The target was a DUF6883 domain-containing protein from Ignavibacterium sp., possibly a single domain of the full protein. Its binding site combined an aromatic, largely hydrophobic patch on helices and a loop with neighboring strands that offered backbone groups and charged side chains.

Target sequence: MIRISFSHQLYLPTKNYSFMKLPDNLKPKINKSLFTDYLLNKDHFMGRFTKEAFARINVSIENVETLIESLNRIPLEQEYLHIEVLYKLGFIYRVQYVSSIAINNKKFYLKTIWLHKEKTKDIELLNLILI

The starting design was a helical minibinder of 68 residues: SKKRRELAEGMEQLALQIQDLEGREAVRRAVERGDYREAVRIYARRMKAQGYPELARMAERFLAALDQ

Co-folded model of the target and the binder:
């Protein structure tokens, strides 16, 4: 389901976050364990499903470094689509991008979810969804 | 137990895919009280609402397996 983002984007949270500028010199961080322990791990309770989905687009443990290189460029080359607090209690933000990647001349779309702590340069990949 | 800790960590990881703060907090609270069935149900409902019915169906299949 698509949220009613128009009123949400014009509403106070969107206005507040539309003024939140990310640093120009972000330092992306991607733990390979996100893939080895979860997304490409058949023994993870949801990882079997995501591993199969990645396999259909020719991504596996053997070549995941190429994907990681592309993912690291997302916060450096794109504007985020959405930003909001990750939890009620913090200045820790969930930053969302929607991106396309090319694998073997085929285009695929990703939603990537990143963590950014206020007043740092860091942005860390938390999760992703193949669209 | 090790199984419970893995499930708690897994549900917190999956909650990151939920777009709305209220949904993410609801999963976190369910995990905190040990109600993993409810955590999985919330996740499945939110992912279906977000347009990811395959993720919702997989979560529902896992939920059914938890009853075993």

All structures and binding outcomes described here came from computational prediction rather than experiment. Each mutant was compared with the parent sequence, meaning the best design up to that point, and every mutation was in the binder.

In the model, Gln13Ser + Ala49Trp appeared to leave the binder far worse at binding the target. Gln13, in the first helix, had rested against target Tyr38 and hydrogen-bonded to the backbone of target Leu126, while Ala49 had no lasting contact. Serine may have been too short to do the same, but the mutant could not be placed reliably, leaving the cause open.

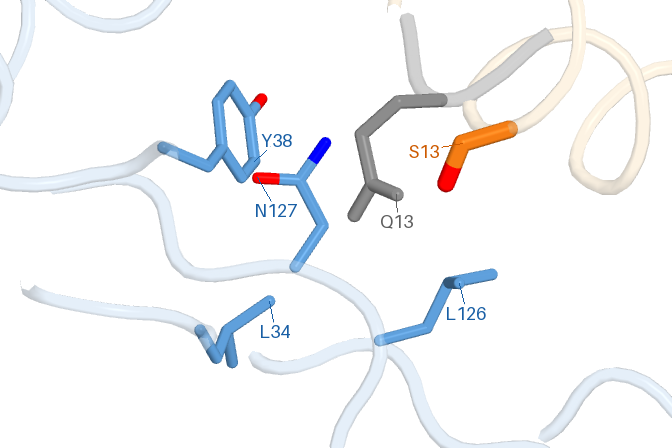
Gln13Ser near target Tyr38, Leu126 and Asn127, with the old side chain gray, the new one orange and target residues blue. These views use one predicted model apiece and draw its polar contacts as dashes; the text goes by what most predictions agree on, which may be fewer bonds.

Glu54Leu + Phe62Trp was predicted to weaken binding greatly. In the fourth helix, Glu54 had lain against target Phe49, whereas leucine only grazed target Ile131. Phe62 had packed on target Phe45, but the larger tryptophan met target Met46 and Phe49. The binder shifted, and its Gln13 and Gln17 each lost a hydrogen bond, which suggested that the new packing came at the first helix's expense.

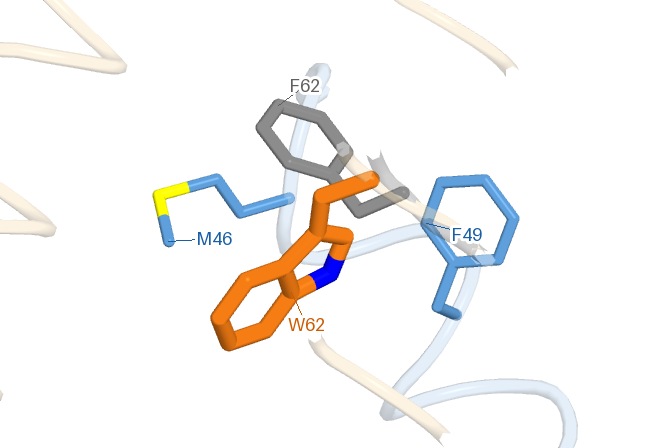
Phe62Trp beside target Met46 and Phe49, with the old binder laid onto the new pose.

Applied to the parent sequence, Leu14Ala + Gln17Lys strongly disfavored predicted binding. Leu14 had nestled among target Tyr38, Phe45 and Met46. Gln17 had hydrogen-bonded to target Tyr38, Asn127 and the backbone of Leu128. Alanine offers little hydrophobic surface, and lysine cannot accept hydrogen bonds as an amide does. Either could have mattered, and no dependable pose emerged.

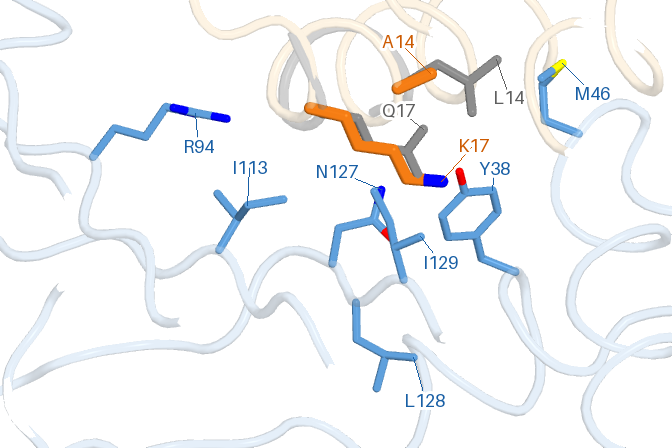
Gln17Lys and Leu14Ala with target Tyr38, Met46, Asn127 and Leu128.

Modelled binding was also much poorer with Gln50Asn + Met58Phe. Position 50, in the third helix, made no steady contact in either form. Phenylalanine kept the contacts of Met58 with target Met46 and Phe49 and added Thr50, but the binder moved and its Gln13 lost its hold. A rigid ring may have fitted less easily than flexible methionine.

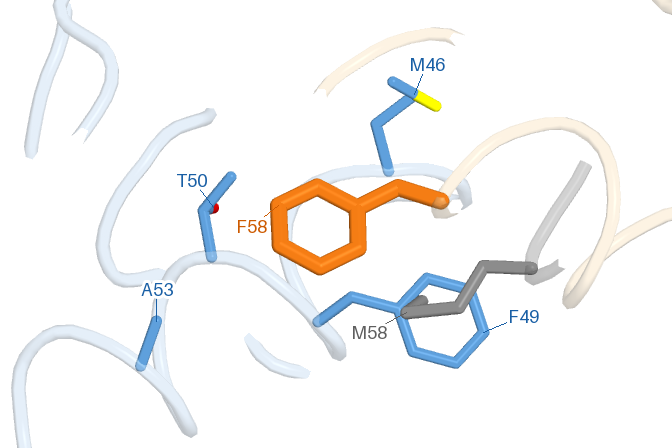
Met58Phe among target Met46, Phe49, Thr50 and Ala53.

The prediction for Gln13Thr + Gln17Tyr was a large loss of binding. Both glutamines had hydrogen-bonded along the target strand running from Leu126 to Leu128. Short, branched threonine and bulky tyrosine plausibly could not reproduce those bonds, though the mutant's position was too uncertain to tell.

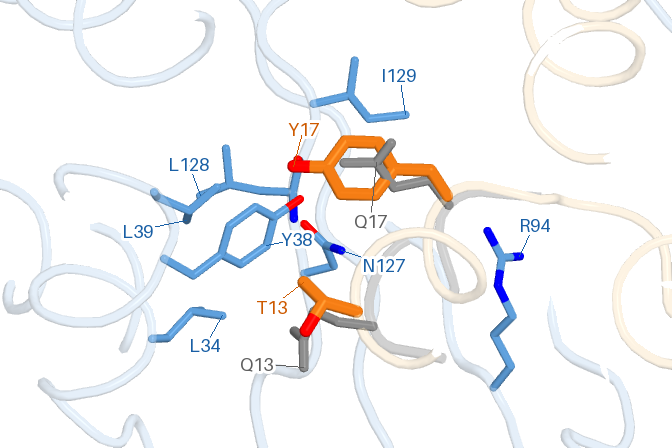
Gln17Tyr and Gln13Thr near target Tyr38, Asn127 and Leu128, with the mutant laid onto the parent's pose.

Arg24Trp + Gln50Ile heavily disfavored computed binding. Arg24, in the second helix, had formed a salt bridge with target Glu84 and a hydrogen bond to the backbone of target Val85, despite the nearby positive charge of target Arg94. Gln50 had no regular partner. Losing the salt bridge was a reasonable suspect, but there was no credible pose to inspect.

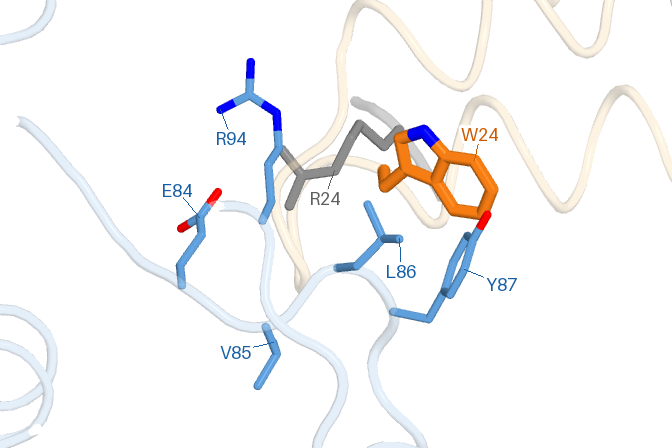
Arg24Trp near target Glu84, Val85 and Arg94, with the mutant laid onto the parent's pose.

In the model, Gln19Asp + Tyr52Asn left the binder about as good at binding as before. Both positions lay in loops. Gln19 had only brushed the target, whereas aspartate formed a salt bridge with target Lys111. Tyr52 had hydrogen-bonded to that lysine and packed on target Ile129, which asparagine scarcely reached. One partner for the lysine may have compensated for the other. The starting design remained the parent.

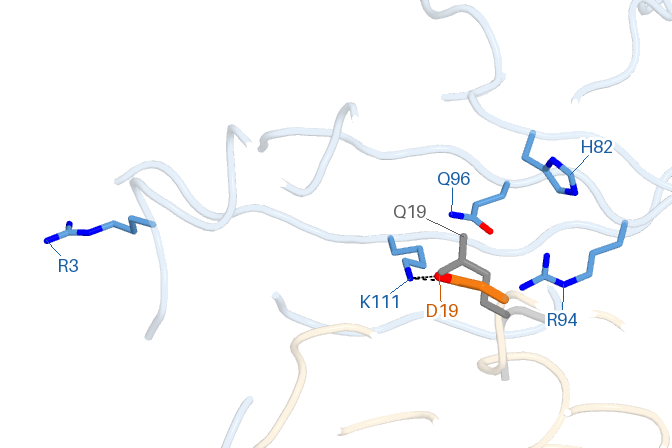
Gln19Asp with target His82, Arg94, Gln96 and Lys111.

Glu6Asp + Leu55Gln was predicted to strengthen binding, and this mutant became the parent sequence. Neither acid at position 6 touched the target steadily. In the fourth helix, Leu55 had packed on target Phe49, while glutamine lay against target Ile129. As the binder shifted, its Gln19 gained a hydrogen bond to target Gln96 and its Met58 reached target Thr50. Glutamine, with a nonpolar stem and polar tip, may have suited the strand edge, although its effect was not isolated.

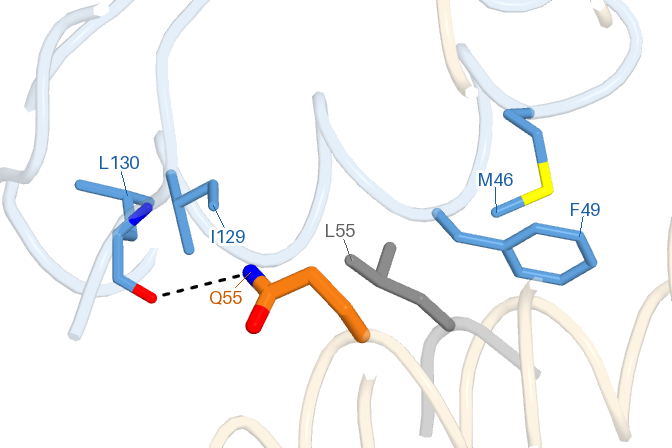
Leu55Gln with target Met46, Phe49, Ile129 and Leu130.

Applied to this new parent, Gln13Phe + Met58Glu strongly disfavored predicted binding, and no reliable complex formed. Gln13 had still packed on target Tyr38, and Met58 on target Phe49 and Thr50. Phenylalanine removed a polar group at one site while glutamate brought a charge to a largely nonpolar contact at the other, so either might have been costly.

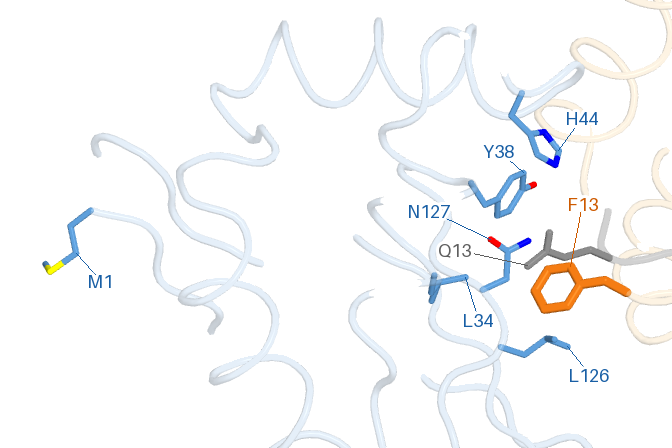
Gln13Phe near target Tyr38, His44, Leu126 and Asn127.

Met11Ala + Glu54Arg appeared to make the modelled binder worse at binding. Met11, in the first helix, had packed on target Phe45, which alanine hardly touched. Glu54 had no steady contact in this parent, and arginine reached target Leu130. That addition perhaps failed to repay the lost hydrophobic packing, and the mutant was dropped.

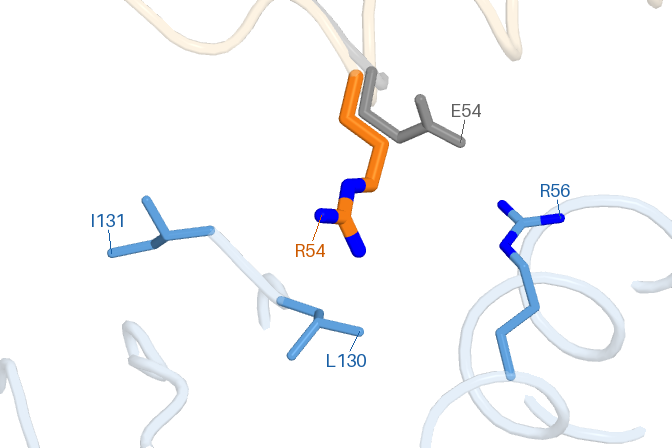
Glu54Arg with target Arg56, Leu130 and Ile131.

Glu9Ile + Gln17Tyr weakened computed binding severely. Glu9 had no consistent partner, but Gln17 had hydrogen-bonded to target Asn127 and the backbone of Leu128 while packing on Ile129. Tyrosine at position 17 had now appeared in two mutants that could not be docked with confidence, hinting that a ring did not suit this polar site.

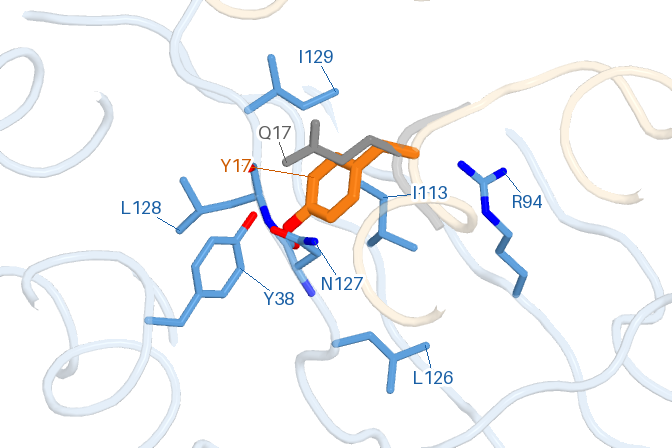
Gln17Tyr near target Asn127, Leu128 and Ile129, with the mutant laid onto the parent's pose.

Leu7Tyr + Arg24Ile was predicted to disfavor binding sharply. Leu7, in the first helix, had packed on target Phe45, but tyrosine made only glancing contact. Isoleucine gave up the salt bridge from Arg24 to target Glu84 and just skimmed target Arg94. As with tryptophan earlier, removing the charge may have hurt, although the lost packing was another candidate.

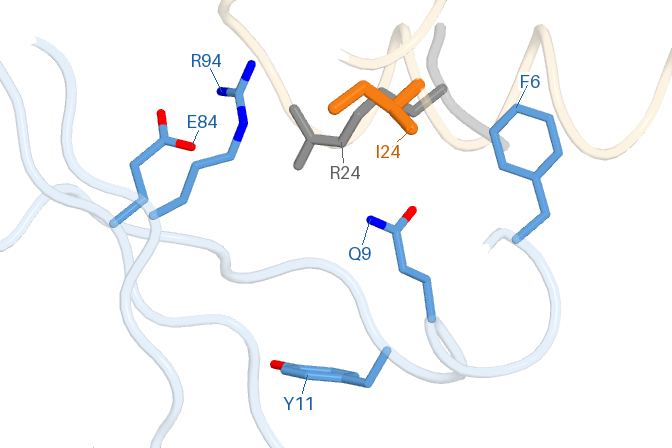
Arg24Ile with target Tyr11, Glu84 and Arg94.

In the model, Lys3Arg + Gln13His left the binder better at binding, and both mutations were carried forward. Lys3, near the start of the first helix, had no stable contact, whereas arginine packed on target Phe45, as its flat guanidinium group is suited to do. Histidine kept the packing of Gln13 on target Tyr38 and its backbone hydrogen bond to target Asn127. The pose shifted: binder Lys2 and Asp6 hydrogen-bonded to the backbones of target Asp43 and Phe45, respectively, while binder Met11 and Leu14 left Phe45. The gain may have come from this new grip on the target loop.

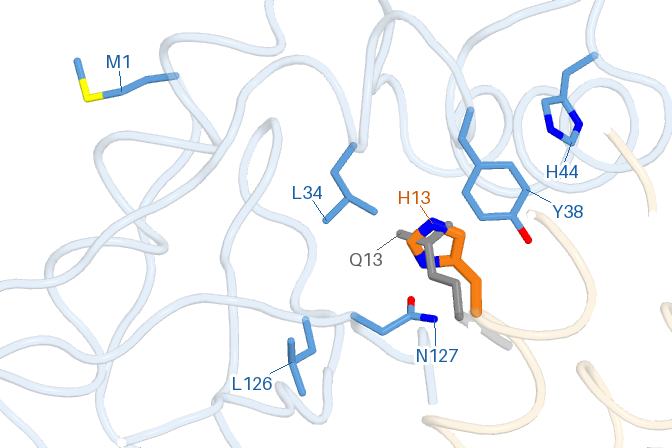
Gln13His near target Tyr38, His44, Leu126 and Asn127.

The forecast for His13Gln + Gln17Glu was much weaker binding. Restored Gln13 made the same contacts as histidine. Glutamate hydrogen-bonded to target Tyr38 and Asn127 but lost the bond from Gln17 to the backbone of target Leu128, possibly because a carboxylate cannot donate a hydrogen bond. Binder Lys2, Arg3 and Asp6 also lost contacts with the target loop, a change that could not be assigned to either mutation alone.

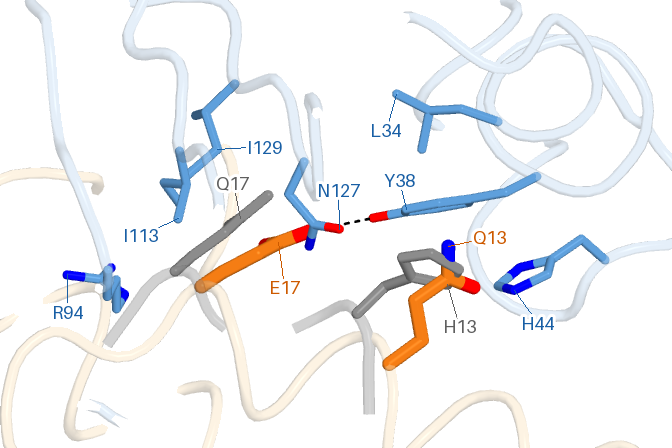
Gln17Glu and His13Gln with target Tyr38, Ile113, Asn127 and Ile129.

Applied to the parent sequence, Asp6Asn + Tyr52Leu greatly disfavored modelled binding. Asp6 had packed on target His44 and Phe45 and bonded to the latter's backbone, but neutral asparagine held no steady contact. Leucine packed on target Lys111 and Ile129 without the tyrosine's hydrogen bond to the lysine. The binder moved, and its Lys2 and Arg3 let go of the loop. Unlike the earlier mutant lacking Tyr52, this one supplied no new partner for target Lys111, which may have added to the cost.

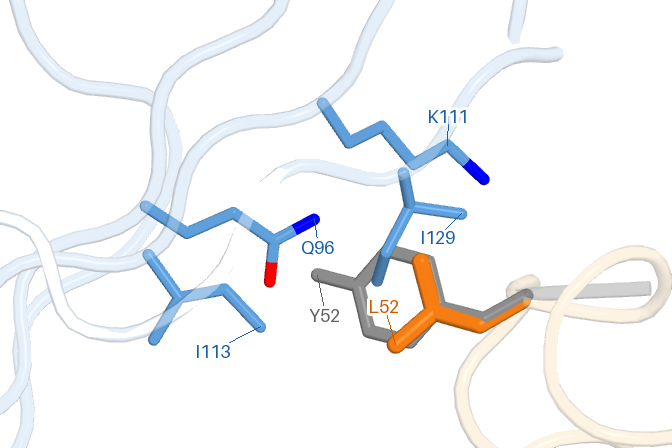
Tyr52Leu near target Lys111, Ile113 and Ile129, with the old binder laid onto the new pose.

Gly10Tyr + Leu14Ile appeared, in the model, to leave the binder far worse at binding, with no convincing pose. Gly10, in the first helix, had lightly touched target Tyr38, His44 and Met46, so there may have been no room for a ring. Isoleucine, branched close to the backbone, might also have disturbed the packing of Leu14 on target Met46.

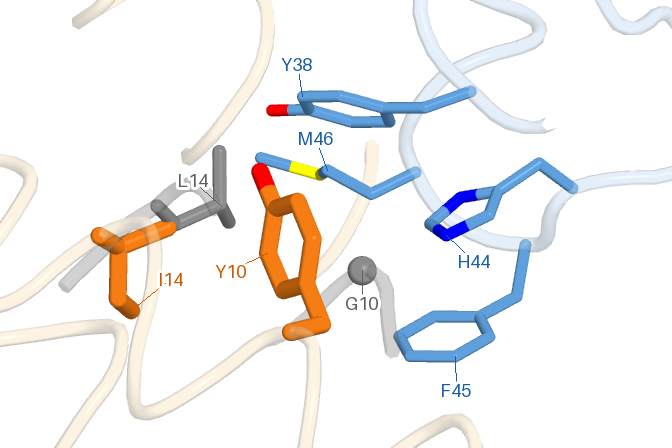
Gly10Tyr and Leu14Ile with target Tyr38, His44, Phe45 and Met46.

Asp6Ser + Ala65Gly was predicted to weaken binding greatly, and the binder could not be positioned with confidence. Serine is shorter than the aspartate that had gripped the target loop, and uncharged. Ala65, in the fourth helix, had packed on target Phe45 and Phe49. Glycine removed its methyl group and tends to destabilize helices, so both mutations were plausible causes.

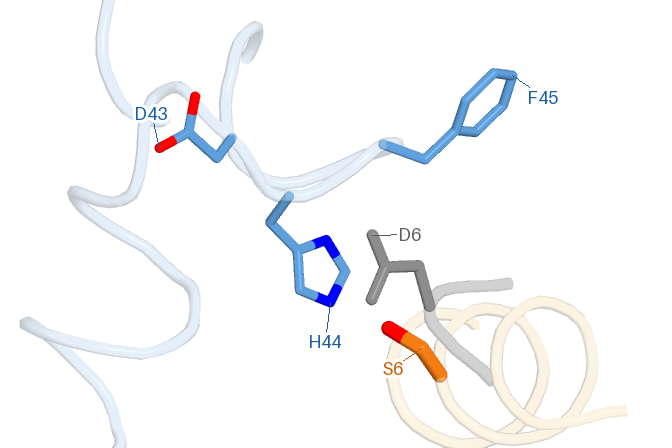
Asp6Ser near target Asp43, His44 and Phe45, with the mutant laid onto the parent's pose.

The best design overall carried Lys3Arg + Glu6Asp + Gln13His + Leu55Gln. It was predicted to bind far better than the starting design, with a confidently modelled interface.

Final sequence: SKRRRDLAEGMEHLALQIQDLEGREAVRRAVERGDYREAVRIYARRMKAQGYPEQARMAERFLAALDQ

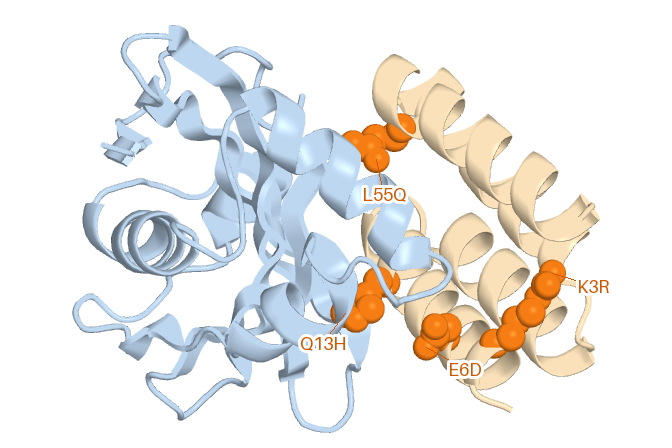
The final complex, with the target pale blue, the binder pale orange and side chains that differ from the start shown as orange spheres.

Because mutations always came in pairs, the preferences at single positions remained inferences. Over target Phe45, Met46 and Phe49, the predictions favored hydrophobic packing from binder Leu7, Met11, Leu14, Met58, Phe62, Ala65 and Leu66. At the target loop from Asp43 to Phe45, they favored binder Lys2, Arg3 and Asp6, and against target Tyr38 the polar ring of His13.

Along the target strands, the predictions favored hydrogen bonding: binder Gln17 and Gln55 to the backbones of target Leu128 and Leu130, and binder Gln19 to target Gln96. They also favored partners for the target's charges, with binder Arg24 at Glu84, binder Arg61 at Glu52 and binder Tyr52 at Lys111.

The changes to avoid, as judged by predicted binding, were new or larger rings at binder positions 7, 10, 17, 58 and 62, and smaller side chains at 11, 13, 14 and 65. The predictions likewise went against mutants that replaced Gln17, put phenylalanine at 13 or a charge at 58, or removed the charge of Asp6 or Arg24.